# Substitutions in a minibinder against a SnoaL-like protein

The binder covered a mixed surface on a SnoaL-like domain-containing protein from Actinomycetes: a helix and neighbouring loop rich in basic residues, beside strands bearing hydrophobic side chains.

Target sequence: MVTINDRNPREFIADFISSFNDDIAHGNDDPAAVVDRYYTPDIVQIFDGQQMDRERLIAHVRPLRKNKPTSRVEVHEAIADGNRLAAHYTMYVHIRGKDLTIESGVFAVFAPDGRMQRQQIFFRDVPAELDAESSQSGDQEGEEVPT

Starting binder, 67 residues: SDEEALKRIKELRKEIRELYANGADDKEIDKAEDELLEIYFAKKSIPEFRKHFYKSLFIDYGLPPDD

Predicted starting complex, target first:
């Protein structure tokens, strides 16, 4: 894993998320090995007040490999201070024939070896339900926009 | 009704978690996951349904049925 010491924070977190999503959903590594490549054994993730640990991350591998979602990450802003990183990003996900847009804020702490040790994720409620025309799919820039 | 749909989403989340935990066949799990997604997309204009859906995607998959 690449540490954040020598990289643009935006590029670092974009690469971290993209490579993890690809390895976990589309790789063939042992599930525990994939998780251990990106996260420390004492990883704590908090999603909207709910905690996840290494065991739960490993348990996610089978659903993701069965469903094989594809995704694209658009980082809006990222700031780093030593081993800490904060970012605001949007993830566009295609899963089981459905297209999702997920906007998140994250605070993360990385261990010296570049693996993530802590992560707090906040989801932005995306109110512009795709029923409203204001967010309609004018963007066809080769991503085969899900919407 | 929205109350019936919300109850069904909560049931499906629990069922999917149990199916993964018990090593159920992919086709059995696919059926439950498809139903969950259909309810979500029918009700996604309602914030409470989006909240449950995000939990299903990011927290519940492959986990024991323990809240």
């Amino acid at each position: 894993m690449v540490t954040i010491n020598d990289r643009n924070p935006r590029e670092f977190i974009a690469d971290f998320i993209s490579s993890f999503n690809d390895d976990i959903a589309h790789g063939n590594d042992d599930p525990a090995a994939v998780v251990d490549r990106y996260y420390t054994p004492d990883i704590v993730q908090i999603f909207d007040g709910q905690q996840m640990d290494r065991e739960r991350l490993i348990a996610h591998v089978r659903p993701l490999r069965k469903n094989k979602p594809t995704s694209r990450v658009e980082v809006h802003e990222a700031i780093a201070d030593g081993n800490r990183l904060a970012a605001h990003y949007t993830m566009y996900v295609h899963i089981r024939g459905k297209d999702l847009t997920i906007e998140s804020g994250v605070f993360a702490v990385f261990a010296p070896d570049g693996r993530m040790q802590r992560q707090q994720i906040f989801f932005r409620d995306v109110p512009a339900e795709l029923d409203a025309e204001s967010s309609q799919s004018g963007d066809q820039e080769g991503e085969e926009v899900p919407t | 009704s929205d109350e019936e749909a919300l109850k069904r989403i909560k049931e499906l989340r629990k069922e999917i978690r149990e199916l993964y935990a018990n090593g159920a066949d992919d086709k059995e799990i696919d059926k439950a996951e498809d139903e969950l997604l259909e309810i979500y997309f029918a009700k996604k204009s309602i914030p409470e349904f989006r909240k449950h859906f995000y939990k299903s995607l990011f927290i519940d998959y492959g986990l024991p049925p323990d809240d």

All structures and binding effects described here, however plausible, were computed rather than measured. Each design was built from, and compared with, the best one so far, called the parent. Substitutions refer to the binder, and their contact partners belong to the target. Because substitutions came in groups, the explanations are inferences.

## Design 1: K44P, Y54K, F58E

Loop residue K44 grazed target L130. In helix 3, Y54 lay against target F123, while F58 contacted I102 and F123 and made a backbone hydrogen bond with H60. In short, worse binding was predicted.

The binder shifted. K54 and E58 still reached F123, and K54 bonded to the R124 backbone, but E58 lost I102 and H60. Charged groups probably suited this hydrophobic patch poorly.

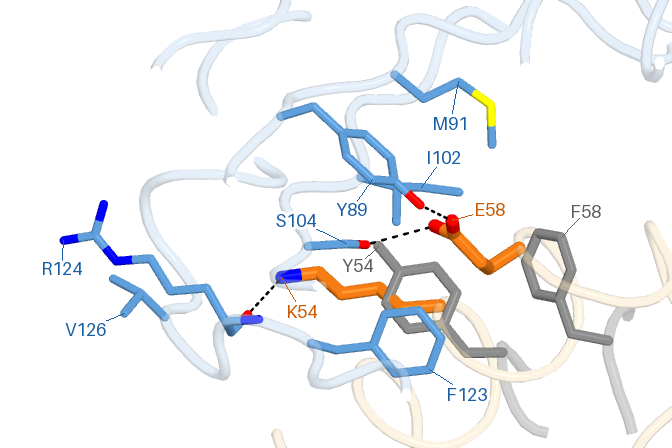
F58E and Y54K near target I102, F123 and R124, with the old binder overlaid on the new pose (old side chains gray, new orange, target residues blue). The close-ups each come from a single predicted structure, whose polar contacts are dashed; the description keeps to bonds found in a majority of the models.

## Design 2: Y20I, K44Y, F58K

Y20, in helix 1, rested against target R62, P63 and K66; K44 skirted L130, and F58 covered I102 and F123. Relative to the parent, these substitutions weakened the predicted association.

In a displaced pose, Y44 reached target L100 and the T101 backbone, but I20 made no lasting contact and K58 only marginal ones. Losing both aromatic rings likely outweighed the gain.

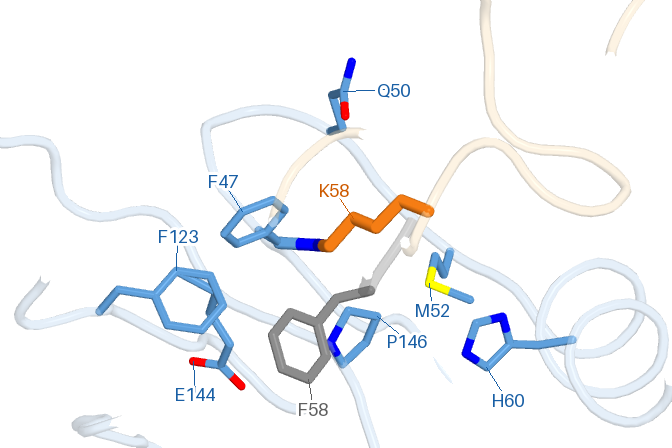
F58K with target F47, M52, H60 and F123.

## Design 3: Y20M, K44L, F58M

The same positions, facing the target's basic helix, L130 and the I102/F123 patch respectively, received nonpolar side chains. So edited, the binder was expected to bind less strongly.

It moved again, with L44 meeting target L100, M58 meeting F47 and M91, and M20 finding no stable partner. Hydrophobicity alone apparently did not replace the rings.

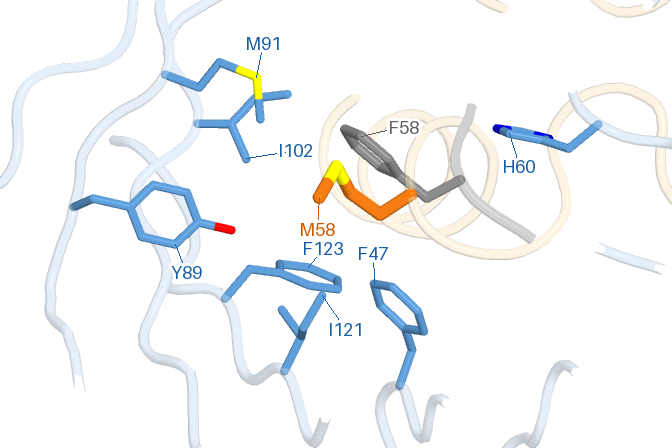
F58M with target F47, M91, I102 and F123.

## Design 4: K55R, I59V, L63S

In helix 3, K55 brushed target D48 and I59 contacted F47 and Q50; loop residue L63 leaned on R56. The prediction, in brief, was better binding, and this design became the parent.

R55 formed a salt bridge with D48, V59 kept Q50 and gained a backbone hydrogen bond with R56, and S63 largely withdrew. Binder F58 also reached target F47. The smaller side chains may have let helix 3 settle more closely.

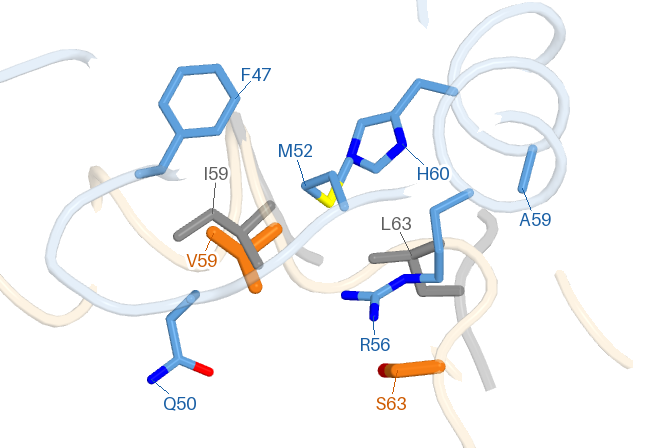
I59V and L63S with target F47, Q50 and R56.

## Design 5: F41M, S56F, L57F

F41, in helix 2, lay against target K98 and L100. In helix 3, S56 had no consistent partner, and L57 only approached H60 and I102. Compared with the parent, the modelled association strengthened greatly, and all three substitutions were carried forward.

F57 contacted target I95 and made a backbone hydrogen bond with H60, while M41 retained K98 and F56 stayed off the target. The larger ring at 57 plausibly filled space beside I95, although its contribution was not isolated.

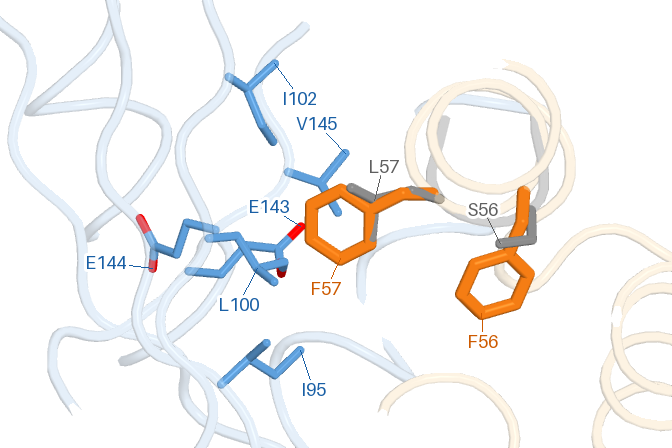
L57F and S56F with target I95, L100 and I102.

## Design 6: E33I, Y54F, Y61W

E33, in helix 2, formed a salt bridge with target K66 and a hydrogen bond with N67. Y54 covered I102 and F123, and loop residue Y61 lay along H60, P63 and L64, also bonding to N67. With these changes, the binder was predicted to bind less strongly.

F54 preserved its contacts and W61 added I95, but both hydrogen bonds to N67 and the E33 salt bridge disappeared. These polar losses were the likeliest cost.

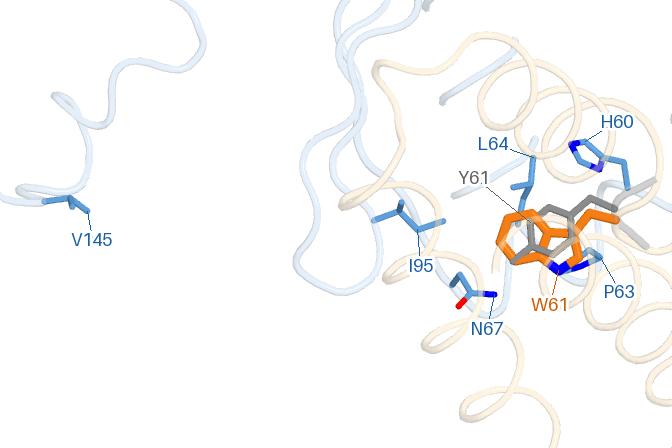
Y61W with target H60, P63, L64, N67 and I95.

## Design 7: E15I, P47A, S63T

E15, in helix 1, had no regular target contact. P47, in helix 3, grazed target D125, and S63 skimmed R56 and A59. The computed result was essentially no change, so the parent was kept.

T63 sat closer against R56 and A59, while I15 and A47 remained peripheral. These positions seemed to contribute little.

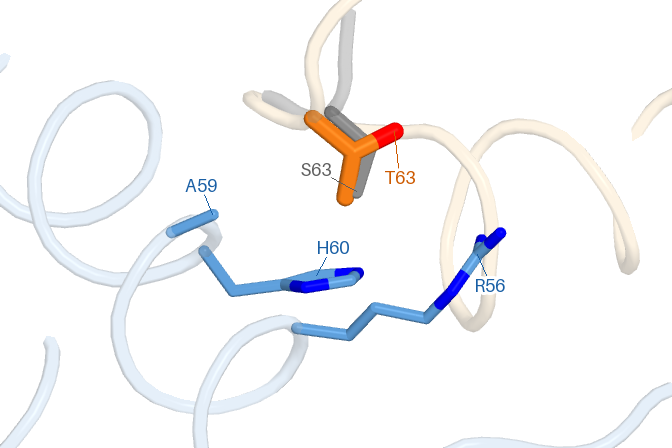
S63T with target R56, A59 and H60.

## Design 8: E33K, Y54H, R55Y

E33 paired with target K66 and N67, Y54 contacted I102 and F123, and R55 in this parent hydrogen-bonded to Q50. Against the parent, the substitutions sharply weakened the predicted association.

The binder was displaced: K33 disengaged, H54 lost I102, and Y55 touched Q50 without a hydrogen bond. Reversing the charge opposite K66 probably added repulsion to the lost contacts.

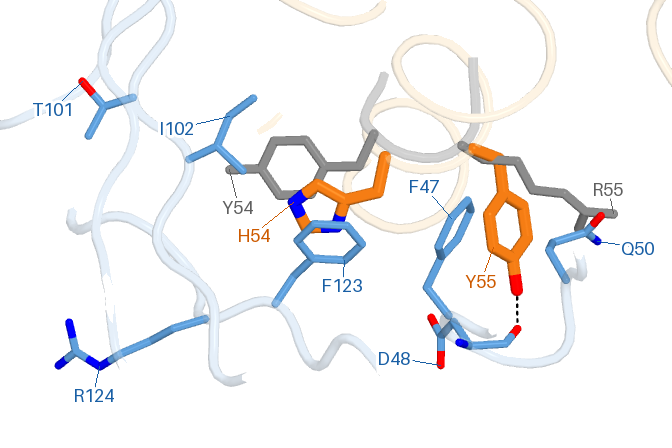
Y54H and R55Y with target Q50, I102 and F123.

## Design 9: E33A, Y40W, F58L

In helix 2, E33 bonded to target K66 and N67, and Y40 rested on L100. F58 now nestled among F47, M91, I102 and F123. Thus modified, the binder was expected to bind far less strongly.

In the altered pose, W40 kept L100 and A33 met R96, but L58 held only F123. Leucine seemed unable to span the pocket, and alanine could not replace the salt bridge.

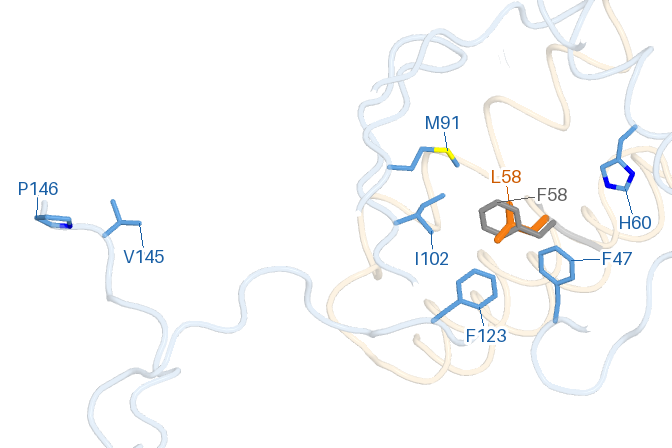
F58L with target F47, M91, I102 and F123.

## Design 10: Y20F, Y40F, R55T

Y20 contacted target R62, P63 and K66, Y40 contacted L100, and R55 bonded to Q50. In summary, binding was predicted to remain about the same, and the parent stayed.

Both phenylalanines preserved the packing, and F20 added a backbone hydrogen bond with R62, whereas T55 nearly lost Q50. The two hydroxyls and the arginine appeared dispensable, though gains and losses could have cancelled.

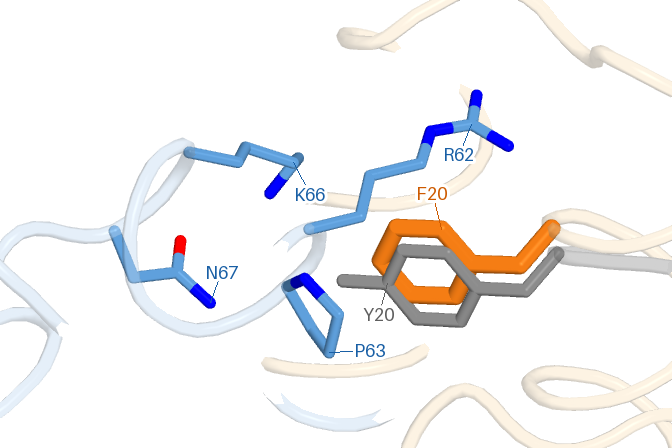
Y20F with target R62, P63 and K66.

## Design 11: M41F, R55K, F57G

M41 touched target K98, R55 engaged Q50, and F57 contacted I95 and H60. Relative to the parent, the computed association weakened greatly.

F41 spread across K98, D99 and L100, and K55 met D48, but G57 lost contact and the binder shifted. Glycine likely left a gap beside I95 and may have destabilized helix 3.

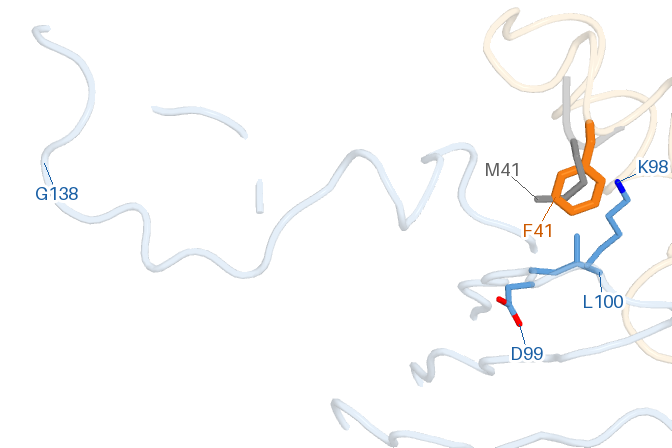
M41F with target K98, D99 and L100.

## Design 12: D30S, S45G, S63T

D30, in helix 2, formed salt bridges with target K66 and R96. Loop residues S45 and S63 lay at the margins, near L130 and R56 respectively. Edited this way, the binder was predicted to bind much less strongly.

It adopted a different pose, with S30 only hydrogen-bonded to K66 and G45 out of contact. Since S63T had been tolerated in design 7, the lost charge was the leading suspect, although glycine could also have loosened the loop.

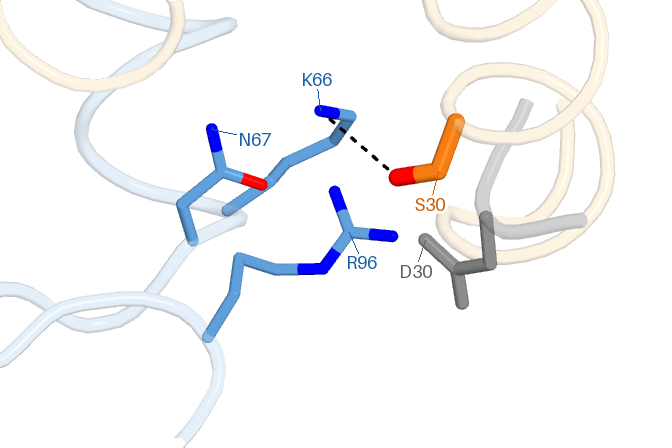
D30S with target K66, N67 and R96.

## Design 13: E33L, D34W, F57M

E33 and D34, in helix 2, formed salt bridges with target K66 and R96 respectively, and F57 adjoined I95. Put briefly, far worse binding was predicted.

No reliable placement emerged, so new contacts could not be assigned. Removing two acids opposite basic residues, together with the ring, plausibly undermined both parts of the interface.

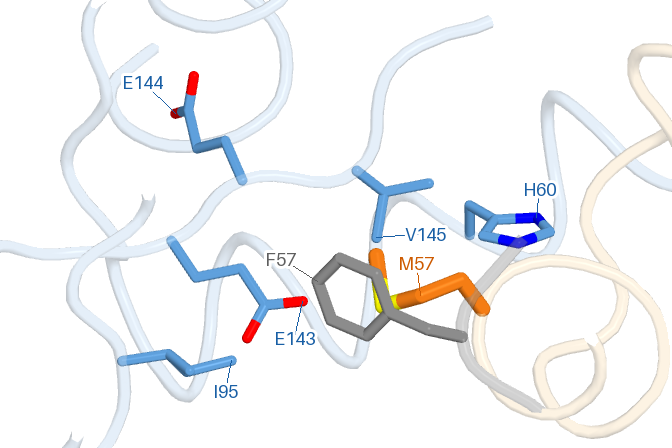
F57M near target H60 and I95, with the variant overlaid on the parent's pose.

## Design 14: D26A, F53A, V59I

D26, in helix 2, paired with target R62. In helix 3, F53 lay on L100, and V59 fitted among F47, Q50, M52 and R56. Compared with the parent, the modelled association fell steeply.

The binder moved; A26 lost the salt bridge, A53 still reached L100, and I59 merely grazed H60. Isoleucine had occupied its site in the starting binder, so the two truncations may have mattered more.

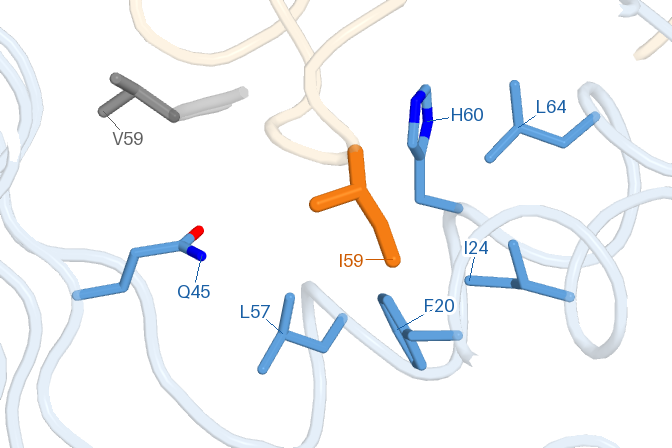
V59I with target Q45, L57, H60 and L64, the old binder overlaid on the new pose.

## Design 15: D34Q, M41F, R55A

D34 paired with target R96, M41 contacted K98, and R55 bonded to Q50. Carrying these substitutions, the binder was expected to bind less strongly.

Q34 reduced the salt bridge to a hydrogen bond, and A55 scarcely reached Q50. F41 broadened its contacts, but binder E38 stopped packing against target K98, as in design 11. The lost charge, and possibly crowding by F41, could account for the decline.

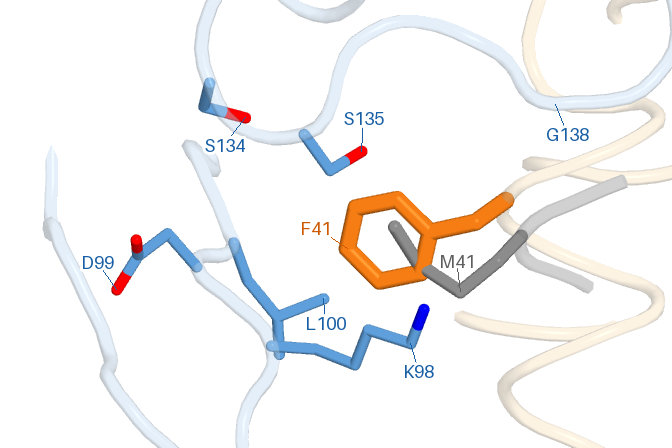
M41F with target K98, D99 and L100.

## Design 16: P47I, R55I, F57I

P47 bordered target D125, R55 engaged Q50, and F57 met I95 and H60. The short answer was a prediction of far worse binding.

I47 contacted D125, I55 lost Q50, and I57 kept both partners, while binder F58 lost target F123. These contacts did not fully explain so large a drop; β-branched residues may have distorted helix 3.

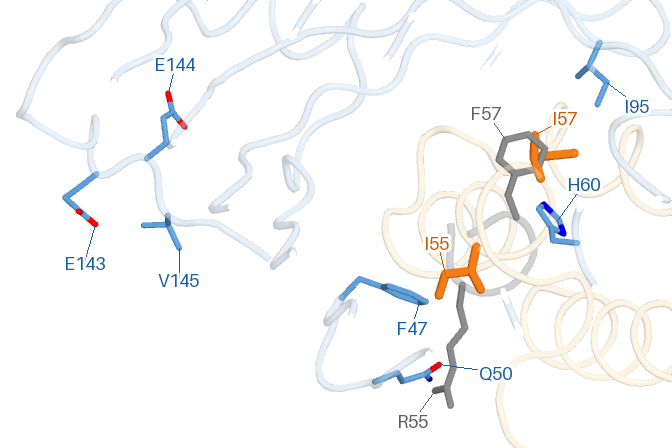
F57I and R55I with target Q50, H60 and I95.

## The best design and what the target favored

Design 5 was best overall, with a confidently modelled interface and far stronger predicted binding than the start. It carried F41M, K55R, S56F, L57F, I59V and L63S.

Final sequence: SDEEALKRIKELRKEIRELYANGADDKEIDKAEDELLEIYMAKKSIPEFRKHFYRFFFVDYGSPPDD

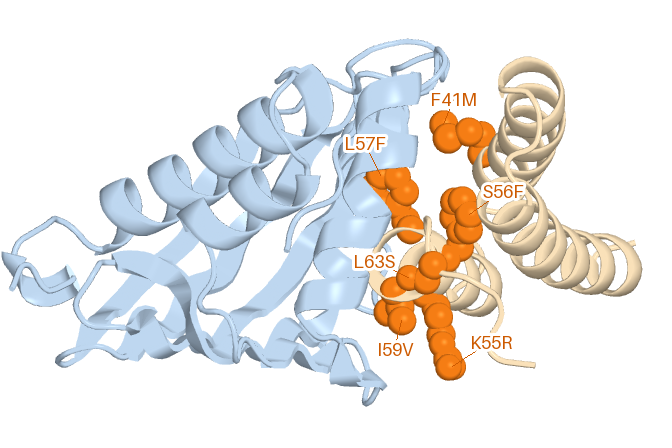
The final complex, with the target pale blue, the binder pale orange and side chains that differ from the start as orange spheres.

The predictions favored an acidic face on helix 2, with binder D26, D30, E33, D34 and E38 opposite target R62, K66, R96 and K98. They also favored an aromatic cluster in helix 3: F58 among target F47, M91, I102 and F123, F57 beside I95, and Y54 over I102 and F123. Binder position 20 suited tyrosine or phenylalanine against the basic helix, Y61 offered both packing and a hydrogen bond to target N67, and the small V59 fitted beside target F47 and Q50. Binder positions 15, 40, 47, 55 and 63 accepted at least some change.

The predictions argued against neutralizing or reversing the acids, and against replacing the rings at 20, 57 or 58 with nonaromatic side chains. Added bulk at 41 or 61 brought extra contacts without better predicted binding in the combinations tried.